A nanobody against a plasmid stabilization protein: notebook

The target is the plasmid stabilization protein from Parcubacteria group, possibly one domain of it, and the binder is a nanobody; both chains are numbered sequentially.

Target sequence: MRRLLTTPRFDRRLETFLKRHPELTATVHRAMTVLTGERYPANFRTHKLGGILKGCLGASISFEYRIVFVLSPGTICFIDIGTHDEVYR

Starting nanobody: QVQLVETGGGLVQPGGSLKLSCAASGSTSSILNMGWYRQAPGKQRELVATMNKFGMELSEDSVKGRFTISRDNAKNTVYLQMNSLKPEDTAVYYCNAFVRARRIQTYWGQGTQVTVSS

Predicted starting complex, target first:
């Protein structure tokens, strides 16, 4: 399993997100845990991002919400969380 | 800065029960979420059940009605009561915690073996 890292911005964005969506706390933490692993569920629809987010990956937490992260050997760093429009543009 | 220690695993017959405990020590006031994952041989680690500090929980469909997660906030301990155990519940059970220190971090216990077999 990869070591889990975050940025200060992600920590603030997650805190704000979970204050607005407290019912999603366990769902988000489960998603972050699964993303430290080797194989990702198909319903995450994990894919490479382009443009300003080149080098990042995006995954679906739910129909509306996305999480953005960077993979490196032995680590995953979480960058952003929010709606599709908030995180992809 | 958080240590997690699981206890309660073992060998049990189908239909039996076990209660797992996970005690957290260290900087425990910053724990956001605690819970249980399991990993069977050749499979990825999967969610069993989690509970945040406010008692909101999530559990895997295959264990609903059979497994109950609970928490003793005074002891920073989470429990997994496992009833009606089946051979497919055989796995190493890991305690997990999400913690808000300077950054959000995750911690794992060493795991405890649960074996359901005749």
């Amino acid at each position: 399993m990869r070591r889990l890292l975050t940025t200060p911005r992600f920590d603030r964005r997650l805190e704000t997100f979970l204050k607005r969506h407290p019912e999603l706390t366990a769902t988000v933490h489960r998603a972050m845990t699964v993303l430290t692993g080797e194989r990702y569920p198909a319903n995450f629809r994990t894919h490479k991002l382009g443009g300003i987010l080149k080098g990042c990956l995006g995954a679906s937490i739910s129909f509306e919400y996305r999480i953005v992260f960077v993979l490196s050997p032995g680590t995953i760093c979480f960058i952003d969380i929010g709606t599709h429009d908030e995180v992809y543009r | 800065q958080v240590q997690l220690v699981e206890t309660g695993g073992g060998l049990v017959q189908p239909g039996g029960s076990l209660k797992l405990s996970c005690a957290a020590s260290g900087s425990t006031s910053s724990i956001l979420n605690m819970g249980w994952y399991r990993q069977a041989p050749g499979k990825q680690r999967e969610l069993v059940a989690t509970m945040n500090k406010f008692g909101m929980e999530l559990s895997e469909d295959s264990v609903k009605g059979r497994f109950t997660i609970s928490r003793d906030n005074a002891k920073n301990t989470v429990y997994l009561q496992m009833n009606s155990l089946k051979p497919e519940d055989t796995a190493v059970y890991y305690c997990n915690a999400f913690v808000r220190a300077r950054r959000i971090q995750t911690y794992w216990g060493q795991g405890t073996q649960v074996t359901v077999s005749s």

Every structure and binding outcome described here was computed by a structure prediction model; none was measured.

The first step made N33D+R100S on the starting design. The pair was computed to be unfavorable, by a plain margin. Binder N33, in CDR1, had packed against H29 on a target helix; D33 kept that contact, added A26 and hydrogen-bonded to H29. In CDR3, R100 had only grazed target D11, and S100 had no steady contact. Packing by binder L32 on H29, F98 on L4 and R103 on P8 also disappeared. Losing a positive charge near acidic D11 may have contributed. The starting design stayed the running best.

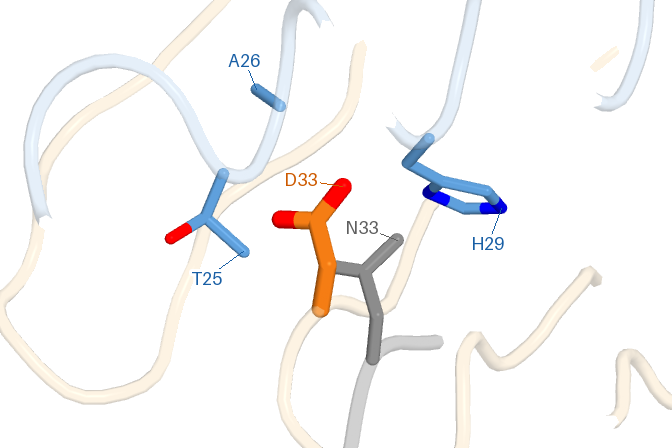
Close-up of N33D, with the old side chain in gray, the new one in orange and target residues T25, A26 and H29 in blue. Dashes in these pictures mark polar contacts in a single prediction; a bond that most other predictions lack is treated as absent in the text.

The next step tried N33V+N96D+R100A on the same starting design. By the model, this version was much less likely to bind, and the binder was not placed with any confidence, so there were no new contacts to read. Before the change, N33 packed on target H29, while CDR3 residues N96 and R100 lightly touched T33 and D11. Valine cannot hydrogen-bond through its side chain, which may suit a site beside H29 poorly. The three substitutions were not separated, and none was kept.

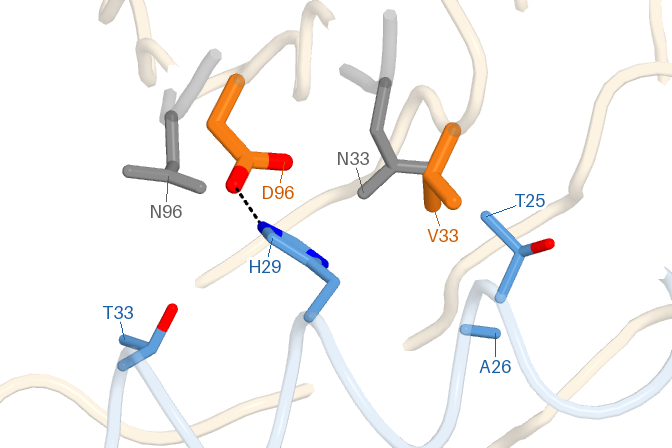
Close-up of N33V and N96D, with target residues T25, A26, H29 and T33.

N33T+Q105E followed, again on the starting design. The pair was predicted to improve binding by a large margin, and both substitutions were carried forward. T33 packed on target L18 and H29 and hydrogen-bonded to H29, where N33 had only packed on H29. E105, in CDR3, just brushed L4. Elsewhere, binder L32 moved from H29 to E15, Y37 gained packing on H29 and L47 on A26, while Q44 lost its contacts with R39. Threonine's small size and polar hydroxyl may suit the space beside H29, though E105 arrived with it and its share is unknown.

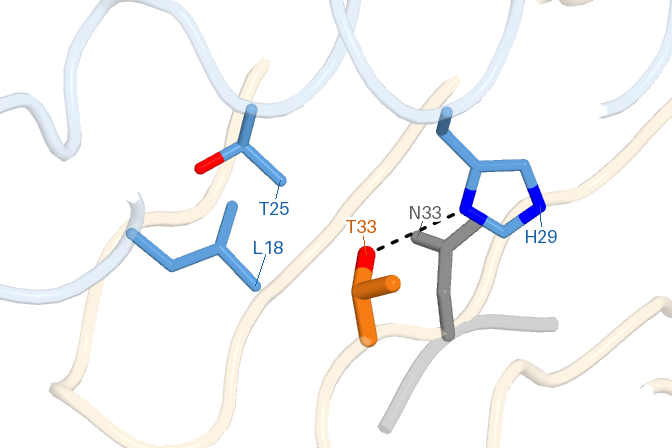
Close-up of N33T, with target residues L18, T25 and H29.

On this new running best, the next step made F54P+F98L. Binding was predicted to be severely impaired, with no dependable placement of the binder. F54, in CDR2, had packed on E15, L18 and K19 of a target helix, and F98, in CDR3, on L4, H29 and M32. Both substitutions removed an aromatic ring, a plausible reason for the loss, but the two were never tested apart here. The running best kept both phenylalanines.

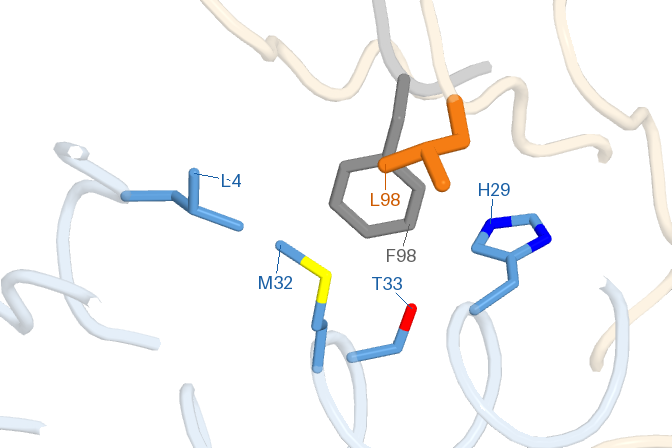
Close-up of F98L, with target residues L4, H29, M32 and T33.

M56V+R103K came next. The combination was computed to be highly unfavorable, and the model settled on no trustworthy arrangement. M56, in CDR2, had packed on P22 in a target loop, and R103, in CDR3, on P8. Valine is still nonpolar and lysine still positively charged, so simple chemistry does not account for the size of the drop. M56 and R103 were retained.

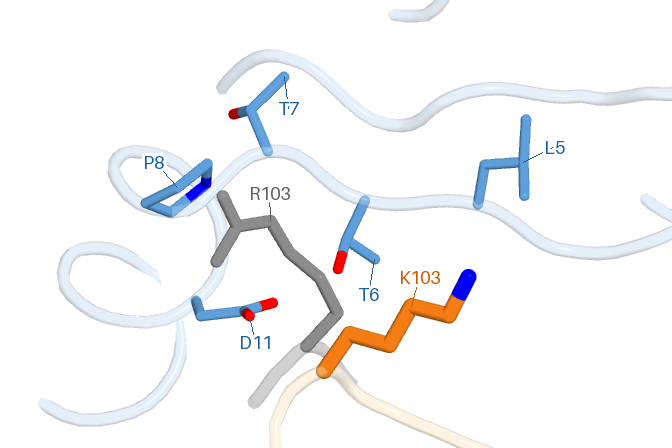
Close-up of R103K, with target residues L5, T6, T7, P8 and D11.

The following step combined T33S+M34T+M56A. It was predicted to improve binding, plainly though not enormously, and all three substitutions joined E105 in the running best. S33 kept the hydrogen bond to target H29 but gave up threonine's packing on L18 and H29. T34, also in CDR1, touched H29 as lightly as M34 had, and A56 still packed on P22. These contacts do not explain the gain; they show only that smaller side chains were tolerated at all three positions together.

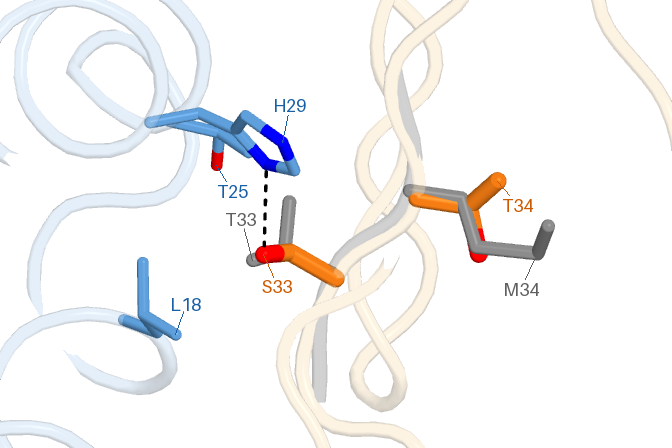
Close-up of T33S and M34T, with target residues L18, T25 and H29.

F54L+R100I was then made on the updated design. By the model, it was far less likely to bind. The binder shifted: L54 packed on target P22 instead of E15, L18 and K19, and I100 barely reached L18, whereas R100 had packed on D11 and formed a salt bridge with E15. S33 gained packing on H29 and Q44 regained its contacts at R39, now also touching E38, but L32, Y37 and L47 lost packing on E15, H29 and A26. Isoleucine has no charge to pair with E15, a likely part of the loss. Neither substitution was kept.

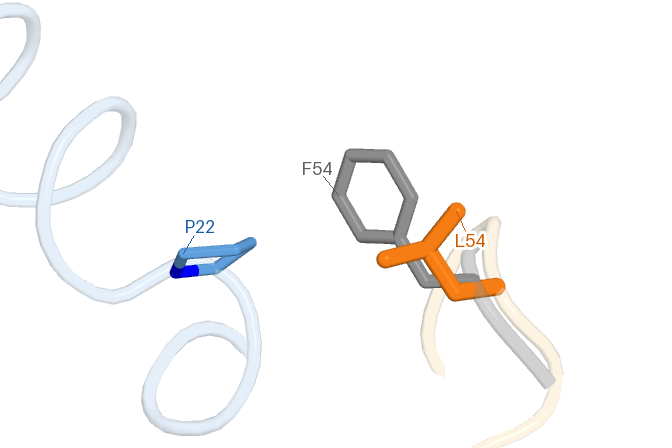
Close-up of F54L, with the old binder laid onto the new pose and target residue P22 shown.

T34V+F54R+T106A was the next set. Binding was predicted to be greatly impaired. V34 still only grazed target H29, R54 turned up against P22 rather than the E15, L18 and K19 patch, and A106, in CDR3, merely touched L4, on which T106 had packed. Binder Y37 gained hydrogen bonds at H29 and R100 paired with D11, but N52 lost its hydrogen bond to the L18 backbone and K53 its salt bridge with E15. Arginine brings positive charge to a spot that had lain beside target K19, which may have been unwelcome. The running best was unchanged.

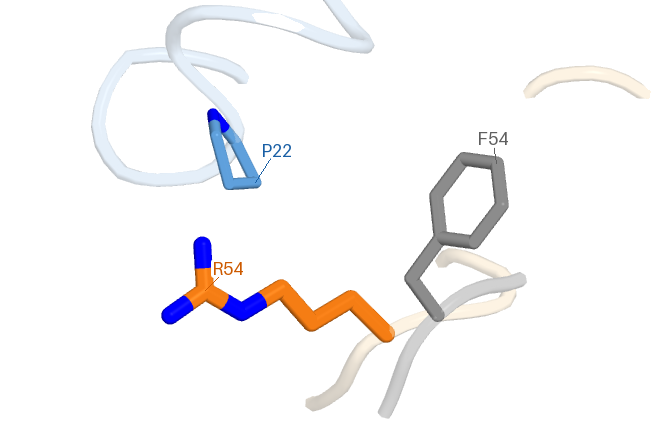
Close-up of F54R, with the old binder laid onto the new pose and target residue P22 shown.

L32G+R103S+T106N followed. The set was computed to be very unfavorable, without a reliable binding arrangement. In the running best, L32 of CDR1 packed on target E15, while R103 and T106 of CDR3 packed on P8 and L4. Glycine has no side chain with which to replace leucine's packing, one probable cost among three that cannot be told apart. The original residues stayed.

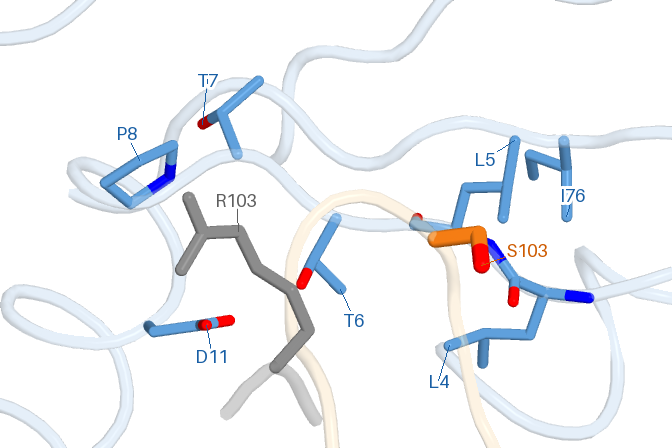
Close-up of R103S, with the variant laid onto the earlier design's pose and target residues L4, L5, T6, T7, P8, D11 and I76 shown.

L32I+F98W+I104T was tried next. The model rated it much less likely to bind and gave no firm position for it. L32 had packed on target E15, F98 on L4, H29 and M32, and I104, in CDR3, on F10, D11 and L14, with its backbone also hydrogen-bonded to T6. Threonine is more polar than isoleucine and may serve less well against F10 and L14. The other two substitutions could equally have mattered, and none was carried forward.

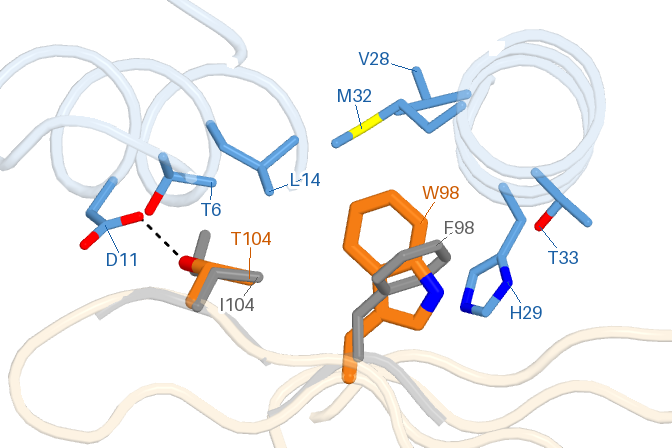
Close-up of I104T and F98W, with target residues T6, D11, L14, V28, H29, M32 and T33.

The next step made S33G+N52Y+K53Y. It was predicted to impair binding heavily, and the interface could not be modelled with confidence. S33 had hydrogen-bonded to target H29. N52, in CDR2, had hydrogen-bonded to T25 and to the L18 backbone and packed on T25, while neighboring K53 had held a salt bridge with E15. Tyrosine lacks lysine's positive charge, so the pairing with E15 would be lost; that is one likely contributor. All three original residues remained.

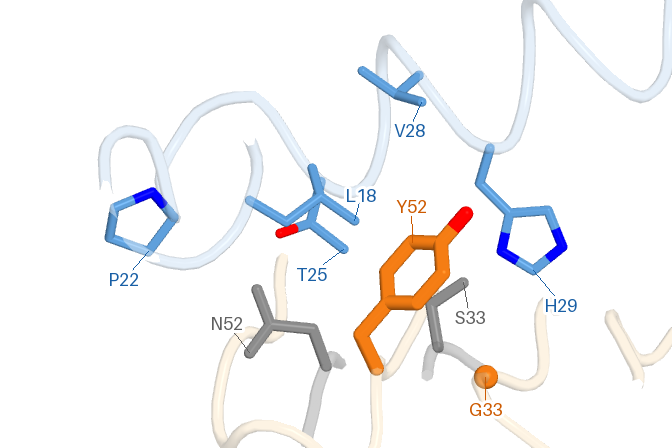
Close-up of N52Y and S33G, with target residues L18, P22, T25, V28 and H29.

L32D+R100L came after that. The pair was computed to be strongly unfavorable, again with no settled pose. Both binder residues had met target E15, L32 by packing and R100 through a salt bridge, and R100 had also packed on D11. D32 would add negative charge near these acidic residues while L100 removed positive charge, a mismatch that may explain the drop. The running best kept L32 and R100.

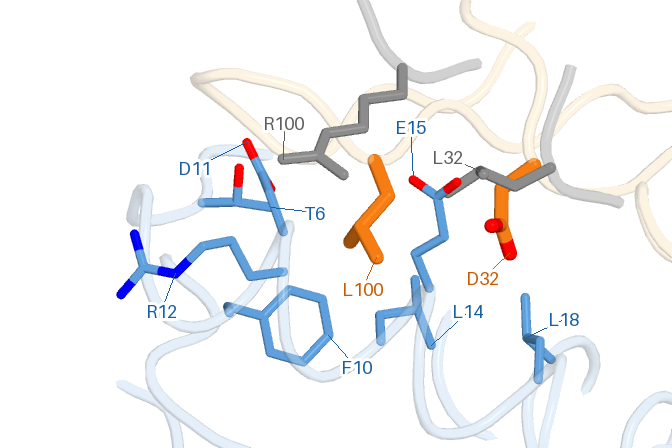
Close-up of R100L and L32D, with the variant laid onto the earlier design's pose and target residues T6, F10, D11, R12, L14, E15 and L18 shown.

K53N+R100Y was the following pair. Binding was predicted to be much impaired, and the model offered no convincing complex. K53 in CDR2 and R100 in CDR3 had each formed a salt bridge with target E15, and R100 had packed on D11. Neither new side chain carries a positive charge, so the loss of both pairings is a reasonable explanation, without showing which mattered more. K53 and R100 were restored.

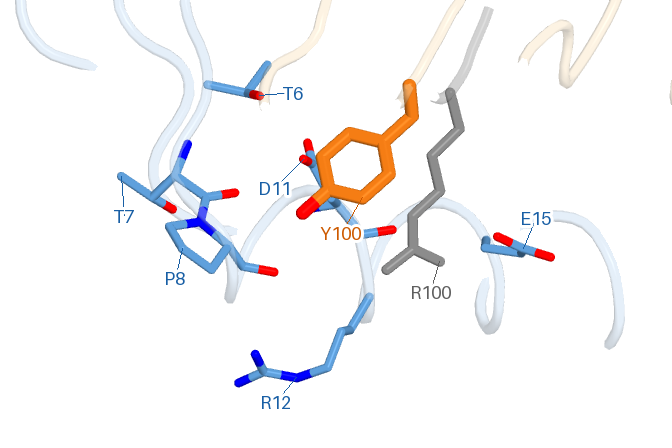
Close-up of R100Y, with the variant laid onto the earlier design's pose and target residues T6, T7, P8, D11, R12 and E15 shown.

R103G+I104V changed two neighboring CDR3 positions. It was less likely to bind, by the model, to a plain rather than drastic degree. G103 lost the packing on target P8 and only brushed T6 and D11. V104 still packed on D11 and L14, and its backbone hydrogen-bonded to both T6 and D11, but contact with F10 was gone. Valine is smaller than isoleucine, which may account for that lost contact. The pair was not carried forward.

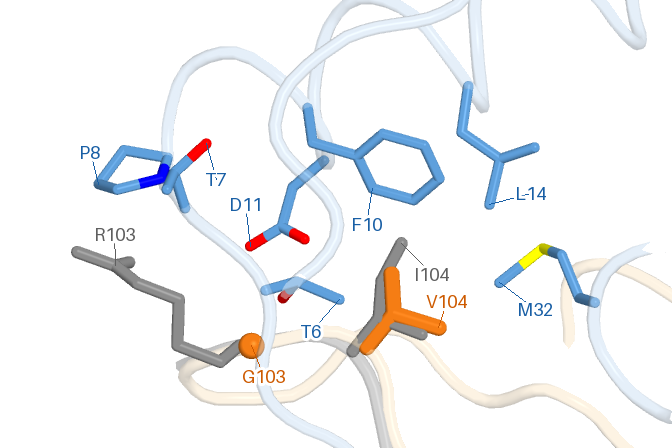
Close-up of I104V and R103G, with target residues T6, T7, P8, F10, D11, L14 and M32.

L32I+T34Y+I104N was then tested. This combination was computed to be highly unfavorable, and the binder was placed differently on the target. I32 packed on target G55 instead of E15, Y34 no longer had even the light touch on H29, and N104 had no steady contact in place of I104's packing on F10, D11 and L14. Polar asparagine is a poor replacement for a nonpolar side chain there, though the other changes may also have helped displace the binder. The running best stood.

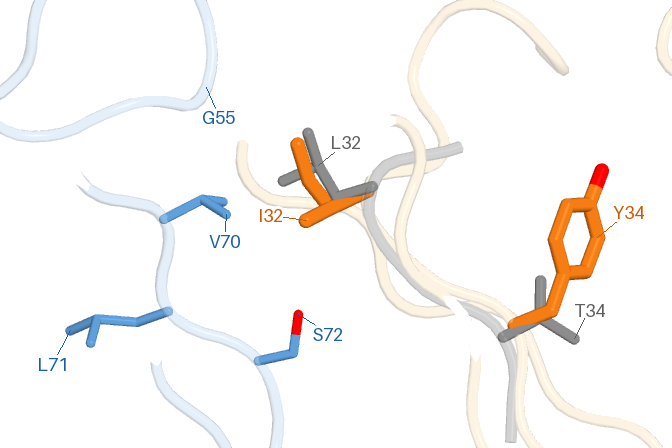
Close-up of L32I and T34Y, with the old binder laid onto the new pose and target residues G55, V70, L71 and S72 shown.

The next set was L32G+F54G+L58M. Predicted binding fell sharply, with no confident placement. L32 had packed on target E15, F54 on E15, L18 and K19, and L58, in CDR2, on E23 and T25. Two glycines would remove the side chains that covered E15, probably a substantial loss; what L58M did on its own cannot be read. L32, F54 and L58 were kept.

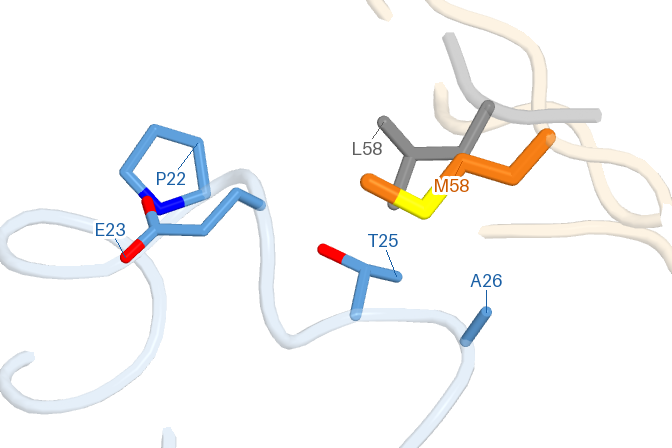
Close-up of L58M, with target residues P22, E23, T25 and A26.

L32R+R100N+R103Q followed. The model considered it much less likely to bind and produced no secure pose. The running best had L32 packed on target E15, R100 paired with E15 and packed on D11, and R103 packed on P8. R32 would put a positive charge in CDR1, but two were removed from CDR3, and the new one apparently did not compensate. Nothing was carried forward.

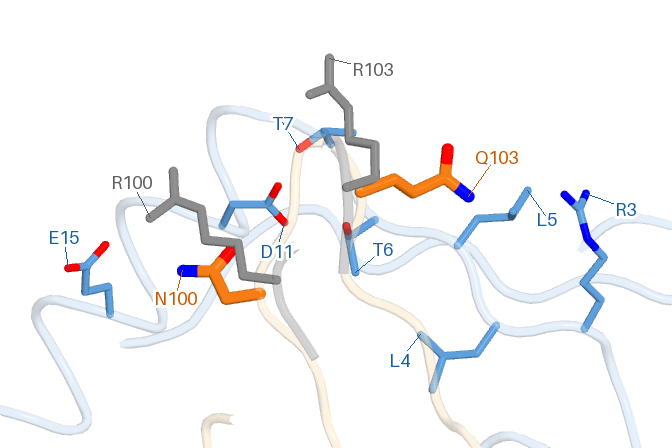
Close-up of R103Q and R100N, with target residues R3, L4, L5, T6, T7, D11 and E15.

K53R+N96D+I104V was the next combination. It was predicted to impair binding by a wide margin. D96, in CDR3, kept the hydrogen bond to target H29, gained one to T33 and packed on H29. R53, however, made no steady contact in place of K53's salt bridge with E15, and V104 kept only the packing on L14. L32, Y37 and L47 also lost packing on E15, H29 and A26, despite gains by S33 at H29 and Q44 at R39. Arginine keeps the charge but is larger than lysine, so charge alone may not be enough at position 53. The running best was unaltered.

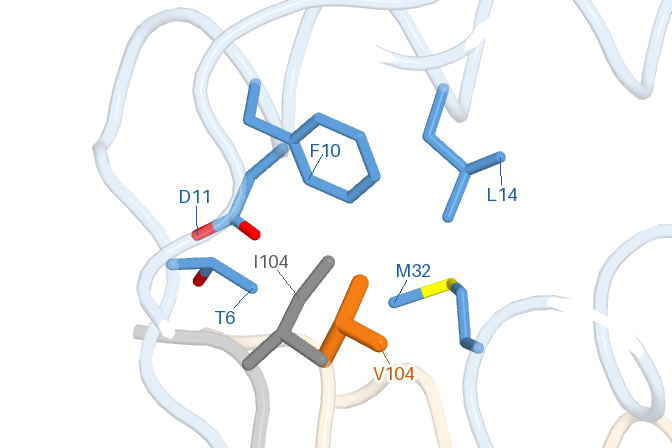
Close-up of I104V, with target residues T6, F10, D11, L14 and M32.

T34S+N52D+F54W was made on the same design. The set was computed to be very unfavorable, and no dependable complex emerged. T34 had lightly touched target H29, N52 had hydrogen-bonded to T25 and the L18 backbone, and F54 had packed on E15, L18 and K19. Tryptophan keeps an aromatic character but is bulkier than phenylalanine, which may not fit that patch. D52 also introduced a negative charge, so the cause remains open.

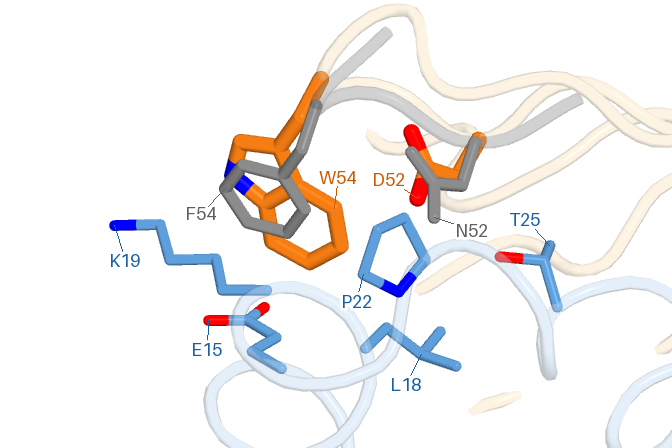
Close-up of F54W and N52D, with target residues E15, L18, K19, P22 and T25.

The overall best was therefore the design carrying N33S+M34T+M56A+Q105E relative to the start, and it was predicted to bind far better than the starting nanobody.

Final nanobody: QVQLVETGGGLVQPGGSLKLSCAASGSTSSILSTGWYRQAPGKQRELVATMNKFGAELSEDSVKGRFTISRDNAKNTVYLQMNSLKPEDTAVYYCNAFVRARRIETYWGQGTQVTVSS

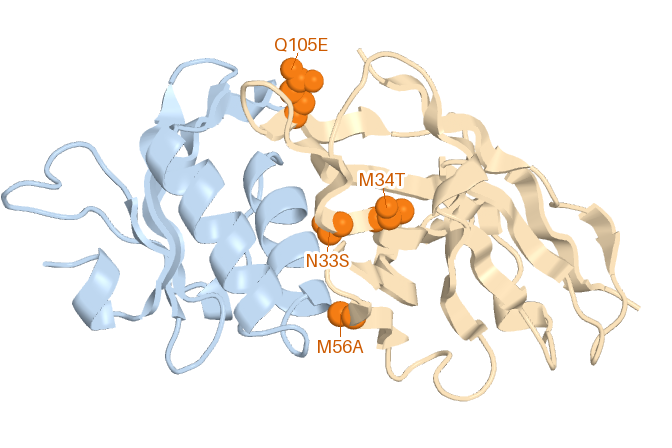
The whole final complex, with the target in pale blue, the binder in pale orange and the side chains that differ from the start shown as orange spheres.

For this target, the predictions favor a binder that covers the helix residues E15, L18 and K19 with F54. Proline, leucine, arginine, glycine and tryptophan at that position all appeared in losing sets, so phenylalanine looks hard to replace. Around E15, the favored design pairs positively charged K53 and R100 with the acidic side chain, while nonpolar L32 packs against it. No set that replaced any of these three was favorable, even when arginine stood in for K53.

Beside H29, the predictions favor a small hydroxyl-bearing residue at position 33, first threonine and then serine; aspartate, valine and glycine appeared only in losing sets. N52 supports this region through polar contacts with T25 and L18, and F98 supplies an aromatic side chain against L4, H29 and M32. At position 56, alanine kept the contact with P22.

On the CDR3 side, I104 suits the nonpolar surface of F10 and L14, and R103 packs on P8. Polar replacements at 104 and every replacement at 103 fell in losing sets, and valine at 104 did no better. The predictions advise against removing the positive charges near E15, trimming or enlarging the two phenylalanines, and putting polar residues at 104. Because every step changed several residues at once, these are patterns across combinations, not proven effects of single substitutions.